Nanobody mutations against a PqqD family protein

The target is a PqqD family protein from the TACK group.

Target sequence: MESGEVPGPRWNEVYRKKGVEVGVDKGDFIIAVDEERAYALAPAVYYVWSMCDGETSIGKIVENIAQNIEEEIDINTLYNAVVDIIDKLVEVSLLEKVS

Starting nanobody, numbered sequentially along the chain: EVQLVESGGGLVQPGGSLRLSCAASGFTFSSHNMYWVRQAPGKGLEWVATIESDGSEKYYVDSVKGRFTISRDNAKKSLYLQMNSLRAEDTAVYYCARELPLVDDPFGYITLIEKRGQGTLVTVSS

Here is the predicted structure of the unmutated complex.
């Protein structure tokens, strides 16, 4: 619970975004990975992607989201959701692991 | 197997019109939002238009608003793009694409804009 404890082992992992923003479709953010693939990202997914600058850790992303949500949310639940989102973004080549 | 087959491209003069068609098979067409995307020579993909699965809402990139109309016929499993007042910058290979939801959880979703066909070439040249 204290600052020395973290929700999971990937708290300090860092990712870097890939792709080019190519439009906004009804509030969804469209990112082209390459000449063949484009993805529509919901606003929350886009937020996670946009924070992945090669220096910002998963933990910092989780803490930032928790601070901006009006209702209280279990930090472990948010961590797992962010990790899942990041893994899917890596799978579709919109993120790459730095460390 | 999912197939999307584009047709209707060709050579046209500036100010002219073309109607593109996309024949879909291998999936429940009426359950998917559909897209037109394009790729100019040497450039990346550009989203052009979206139509919702029931045809109720249509969305366009600013550069084509008022000139292009997306439509669909769910009974015929077909998607269309009516292109009017064509300009040289509309020259591209046009692809239809379907939505493919990859992530749908409480915190958001990721949808692939899935193109499968060879596209249809539109050349706007005087």
């Amino acid at each position: 619970m204290e600052s020395g404890e973290v929700p999971g082992p990937r708290w300090n992992e860092v990712y870097r975004k890939k792709g080019v923003e190519v439009g906004v479709d009804k509030g969804d953010f469209i990112i082209a990975v390459d000449e063949e693939r484009a993805y529509a990202l919901a606003p929350a997914v886009y937020y996670v992607w946009s924070m992945c600058d090669g220096e910002t850790s998963i933990g910092k992303i989780v803490e930032n989201i928790a601070q901006n949500i009006e209702e209280e949310i279990d930090i472990n639940t948010l961590y797992n959701a962010v990790v899942d989102i990041i893994d899917k973004l890596v799978e579709v080549s919109l993120l790459e692991k730095v460390s | 197997e999912v197939q999307l087959v584009e047709s209707g491209g060709g050579l046209v003069q500036p100010g002219g019109s073309l109607r593109l068609s996309c024949a879909a098979s291998g999936f429940t067409f009426s359950s998917h939002n559909m897209y037109w995307v394009r790729q100019a020579p040497g450039k990346g993909l550009e989203w052009v238009a979206t139509i919702e699965s029931d045809g109720s809402e249509k969305y366009y990139v600013d550069s084509v608003k008022g000139r292009f109309t997306i439509s669909r016929d769910n009974a015929k499993k077909s998607l269309y793009l009516q292109m009017n007042s064509l300009r040289a910058e509309d020259t591209a290979v046009y692809y239809c694409a379907r939505e493919l939801p990859l992530v749908d959880d409480p915190f958001g979703y990721i949808t692939l804009i899935e193109k499968r066909g060879q596209g249809t070439l539109v050349t706007v040249s005087s």

All structures and changes in binding described here are computed predictions, not measurements.

What does Thr111→Asn do in the nanobody's CDR3 loop?

Result: The mutation is predicted to strengthen binding greatly, and the variant becomes the working design. Threonine and asparagine both make a backbone-to-backbone hydrogen bond with Ala40, in a strand of the target. Since that contact is unchanged, it does not explain the gain.

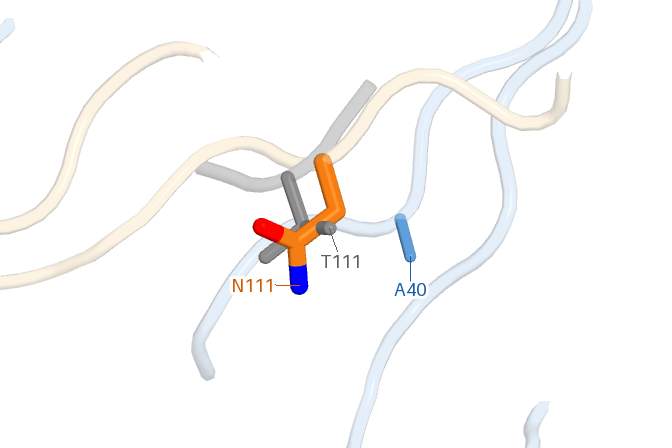
Thr111→Asn beside target Ala40, with the old side chain in gray, the new one in orange and the target in blue. In every panel, a dashed line is a polar contact in that particular model; some don't hold up in repeat predictions, and the text doesn't count them.

With Asn111 in place, how does the CDR3 pair Asp105→Ser/Ile113→Val fare?

Result: It outperforms the working design in silico, and both mutations are carried forward. Asp105 forms a salt bridge with target Lys88, whereas serine has no lasting contact. At position 113, valine keeps the backbone hydrogen bond to target Ala38 while the side-chain packing shifts from target Ile30 and Ala38 to Ala38 and Tyr39. Binder Glu99 also ends up near the like-charged target Asp28. These contacts offer no clear reason for the gain, and neither mutation can be credited alone.

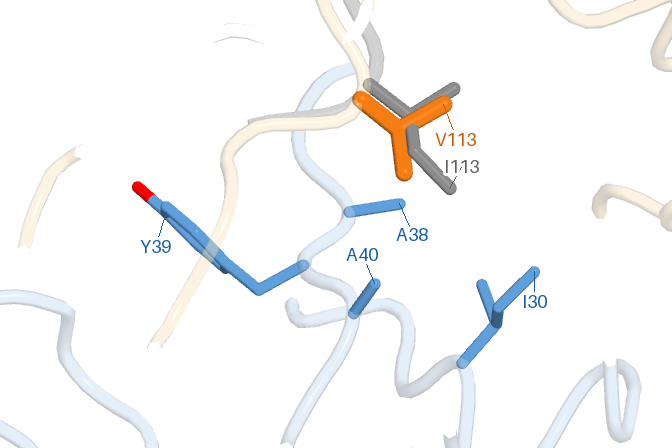
Ile113→Val with target Ile30, Ala38, Tyr39 and Ala40.

What happens in CDR2 with Thr50→Tyr?

Result: This step is computed to be strongly unfavorable and is not kept. Thr50 rests against target Asp25 and hydrogen-bonds to it, a natural pairing of a small hydroxyl side chain with a carboxylate. The tyrosine variant cannot be placed reliably on the target, perhaps because the ring is too large for this close approach.

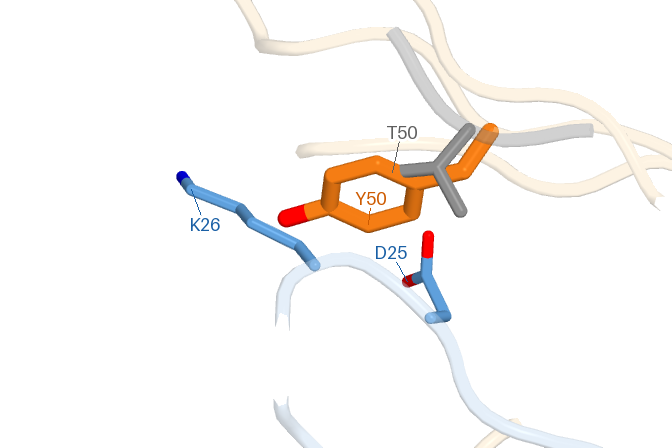
Thr50→Tyr near target Asp25 and Lys26.

How does the interface respond to Val113→Phe in CDR3?

Result: Predicted binding weakens sharply, so valine stays. Val113 lies against target Ala38 and Tyr39, with its backbone bonded to Ala38. No dependable binding arrangement emerges with phenylalanine. A plausible reading is that backbones paired this closely leave little room for an aromatic ring.

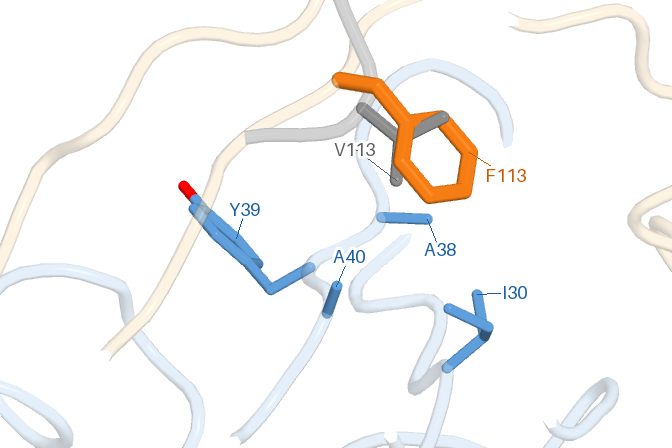
Val113→Phe among target Ile30, Ala38, Tyr39 and Ala40.

What about the neighboring CDR3 mutation Leu112→Asp?

Result: The change is computed to be favorable and joins the working design. Aspartate packs against target Tyr39, as leucine does. Elsewhere, binder Leu45 gains contact with target Glu35, and binder Lys115 with target Glu36. A smaller, polar residue may let the nanobody settle closer to that target loop.

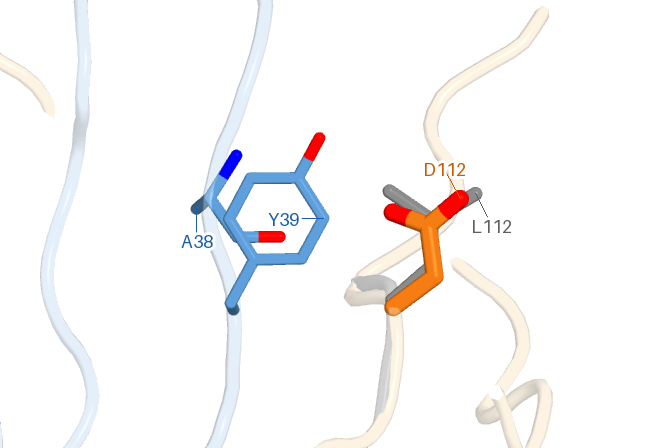
Leu112→Asp beside target Ala38 and Tyr39.

What follows from Asn111→Pro in CDR3?

Result: The variant underperforms by a wide margin in silico, and Asn111 is retained. Asparagine pairs its backbone with target Ala40, while the proline variant's position on the target is uncertain. Proline has no amide hydrogen to donate and restricts backbone shape, either of which could disrupt the pairing.

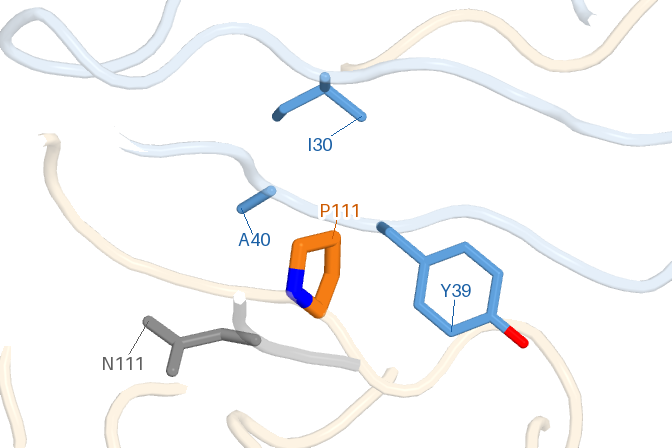
Asn111→Pro, overlaid on the earlier design's pose, with target Ile30, Tyr39 and Ala40.

How does Ile110→Trp, also in CDR3, compare with the working design?

Result: It is predicted to weaken binding greatly and is dropped. Ile110 sits in a hydrophobic patch formed by the target's strand residues Tyr39 and Leu41 and helix residues Val45 and Leu89. Tryptophan yields no trustworthy model of the complex. Although hydrophobic, its rigid double ring probably exceeds the space available.

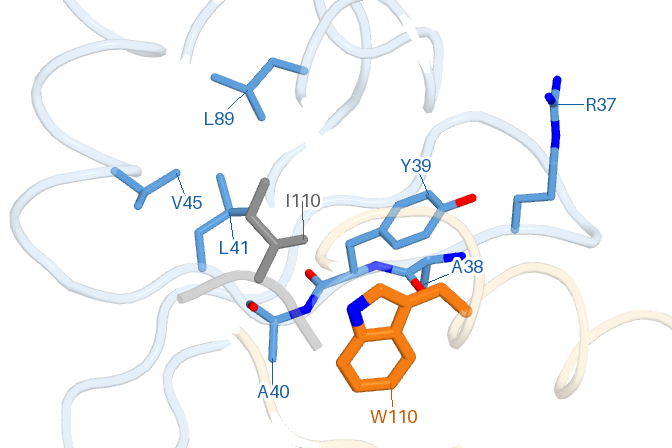
Ile110→Trp, laid onto the earlier design's pose, with target residues including Tyr39, Leu41, Val45 and Leu89.

Back in CDR2, what is the effect of Thr50→Trp?

Result: The computed effect is highly unfavorable, leaving threonine in place. Tryptophan still touches target Asp25 but lacks threonine's hydrogen bond to it, and binder Leu45 loses its contact with target Glu35. Together with the tyrosine step, this suggests that bulk at position 50 spoils a short polar contact and may shift the nanobody's seating.

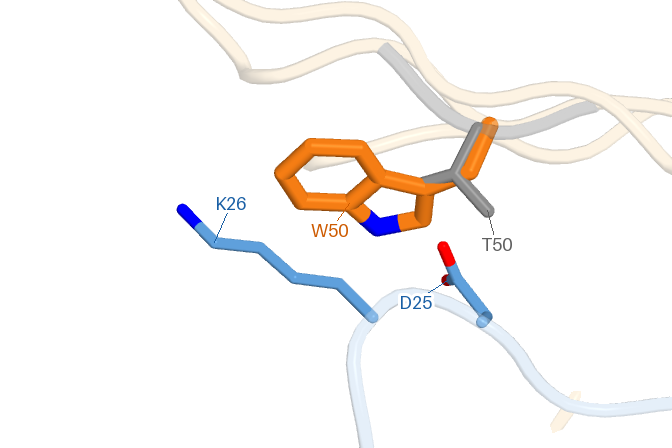
Thr50→Trp with target Asp25 and Lys26.

What does exchanging an acid for an amide do in the CDR3 mutation Asp112→Asn?

Result: Predicted binding is essentially unchanged, and the working design keeps aspartate. Both residues lie against target Tyr39. They are similar in size but differ in charge, so the earlier advantage over leucine probably does not depend on a negative charge.

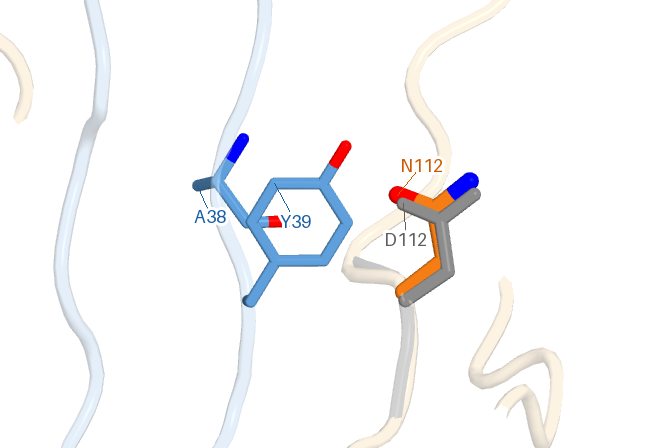
Asp112→Asn next to target Ala38 and Tyr39.

How does CDR3 fare with Gly108→Glu/Tyr109→Lys?

Result: The pair underperforms severely in silico, and neither mutation is adopted. Gly108 only grazes target Ala42 and Val45. Tyr109 packs against target Asp28 and Ala42, hydrogen-bonding to the former and pairing backbones with the latter. The variant has no reliably modelled placement, even though lysine could in principle complement Asp28. Losing the ring, crowding the glycine site or both may be responsible, and this step cannot separate them.

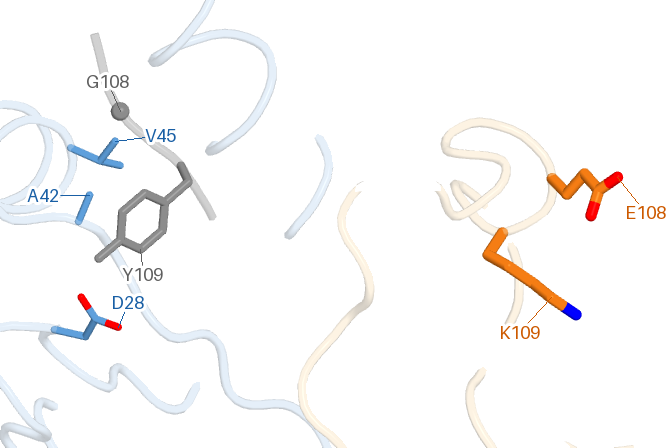
Gly108→Glu/Tyr109→Lys, superimposed on the earlier design's pose, with target Asp28, Ala42 and Val45.

What comes of swapping isomers in CDR3 with Ile110→Leu?

Result: Binding is predicted to weaken greatly, so isoleucine remains. Leucine keeps the contacts with target Tyr39, Leu41 and Leu89 but not Val45, and binder Lys115 loses its packing and salt bridge with target Glu36. The isomers differ only in branching, which suggests that the patch is sensitive to shape as well as hydrophobicity. No single lost contact is established as the cause.

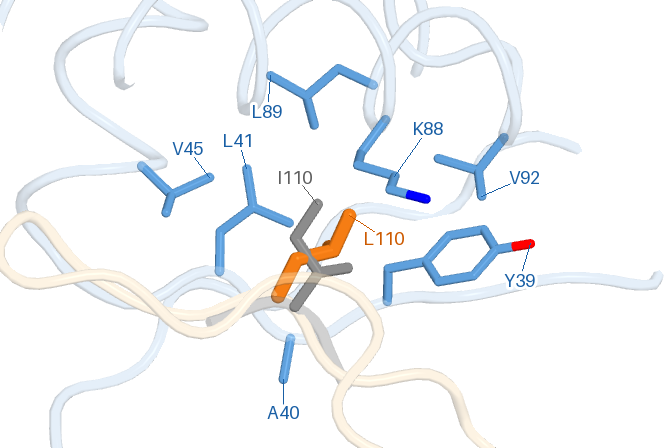
Ile110→Leu with target residues including Tyr39, Leu41, Val45 and Leu89.

What does Tyr109→Val do as a single CDR3 mutation?

Result: It is computed to be very unfavorable and is set aside. Valine preserves the backbone hydrogen bond to target Ala42 but gives up tyrosine's hydrogen bond to target Asp28 and its packing against both residues. Meanwhile, binder Glu52 gains a salt bridge with target Lys26, binder Phe107 reaches target Ala44 and Leu78, and binder Glu99 is no longer close to Asp28. These changes do not compensate, suggesting that the long, hydroxyl-tipped ring itself matters.

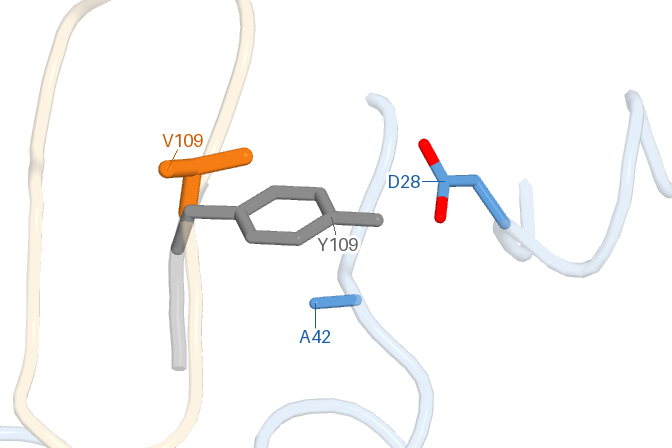
Tyr109→Val beside target Asp28 and Ala42.

How does Ile110→Met/Lys115→Met in CDR3 compare?

Result: The variant performs about level with the working design in silico and does not replace it. Met110 keeps contact with target Leu41 but trades Tyr39, Val45 and Leu89 for Lys88 and Val92. Met115 still lies against target Glu36, without lysine's salt bridge to it or hydrogen bond to the backbone of target Glu35. The like-charge approach of binder Glu99 to target Asp28 also disappears. Flexible methionine may find a fit at 110 that leucine and tryptophan cannot, although the two mutations could also be offsetting each other.

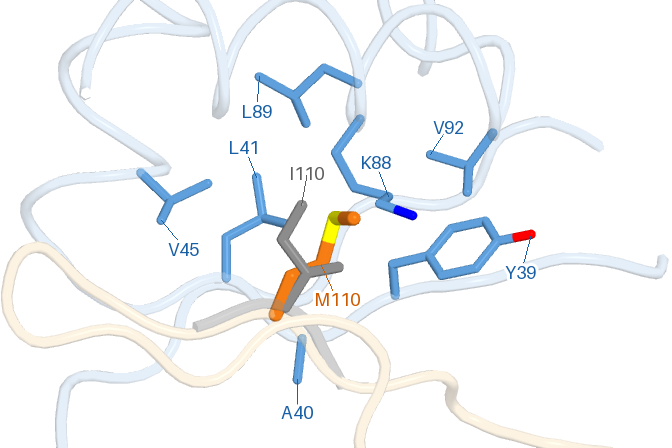
Ile110→Met with target residues including Tyr39, Leu41, Lys88 and Val92.

What is the outcome of Val113→Met in CDR3?

Result: A large loss of binding is predicted, and valine is kept. Methionine retains the backbone bond to target Ala38 and packs against target Ile30 and Ala38 instead of Ala38 and Tyr39. Binder Trp47 loses its packing with target Gly23, as does binder Lys115 with target Glu36. On the other hand, binder Glu52 gains a salt bridge to target Lys26, and binder Glu99 moves away from target Asp28. Since the original isoleucine has the same local partners as methionine, those contacts explain little. Compact, beta-branched residues favor an extended backbone and may suit this position better.

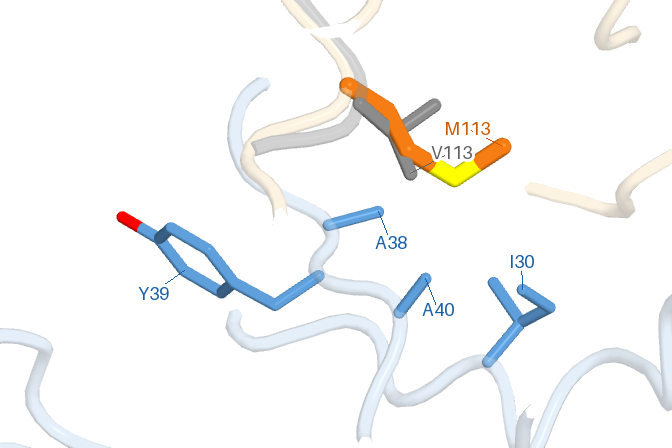
Val113→Met among target Ile30, Ala38, Tyr39 and Ala40.

Where does Asp112→Pro in CDR3 lead?

Result: This variant heavily underperforms the working design in silico, so aspartate stays. Asp112 rests against target Tyr39, while no convincing model of the complex is found with proline. Position 112 lies between the two binder residues that pair backbones with target Ala40 and Ala38, and proline's constrained ring could bend that stretch out of alignment.

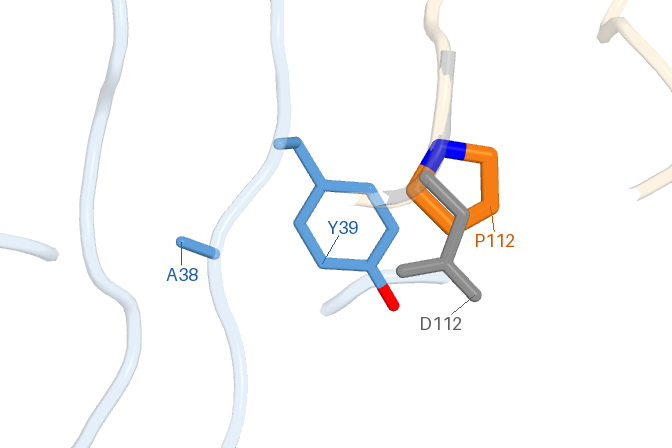
Asp112→Pro beside target Ala38 and Tyr39.

What happens when CDR1 and CDR2 each gain an acid through Asn33→Asp/Tyr59→Glu?

Result: The step is computed to be roughly neutral, and the working design stands. Binder position 33 makes no persistent target contact with either residue. Glu59 lies against target Lys26 as tyrosine does, but no salt bridge appears in the model despite the opposite charges.

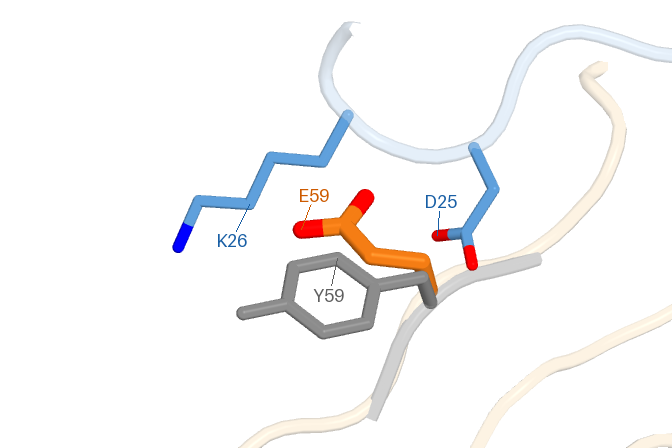
Tyr59→Glu near target Asp25 and Lys26.

Which design comes out best overall?

The nanobody carrying Asp105→Ser/Thr111→Asn/Leu112→Asp/Ile113→Val far outperforms the starting design in silico, and its interface is modelled with confidence.

Final sequence: EVQLVESGGGLVQPGGSLRLSCAASGFTFSSHNMYWVRQAPGKGLEWVATIESDGSEKYYVDSVKGRFTISRDNAKKSLYLQMNSLRAEDTAVYYCARELPLVDSPFGYINDVEKRGQGTLVTVSS

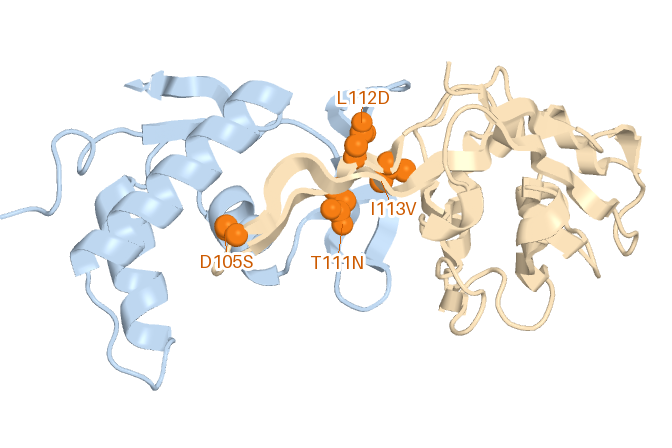
The whole final complex, with the target in pale blue, the nanobody in pale orange and the side chains that differ from the start as orange spheres.

What does this target want from a binder?

The predictions favor a CDR3 stretch, positions 109 to 113, that runs alongside the target and pairs backbones with its Ala42, Ala40 and Ala38. Within it, they favor tyrosine at 109 to reach target Asp28, isoleucine at 110 to fit the hydrophobic patch, asparagine at 111, a small polar residue such as aspartate or asparagine at 112, and compact valine at 113. Outside it, they favor the small hydroxyl side chain of binder Thr50 against target Asp25. The nanobody's framework residues Gln39, Leu45 and Trp47 also contact the target, though no step varies them. Binder positions 33, 59 and 115 appear more tolerant, as does 110 toward methionine, but that evidence comes only from paired mutations.

The predictions disfavor proline at 111 or 112, large aromatic rings at 50, 110 or 113, methionine at 113, leucine at 110 and the loss of tyrosine at 109. Taken together, they suggest that backbone pairing and precise side-chain fit matter more here than added hydrophobic bulk.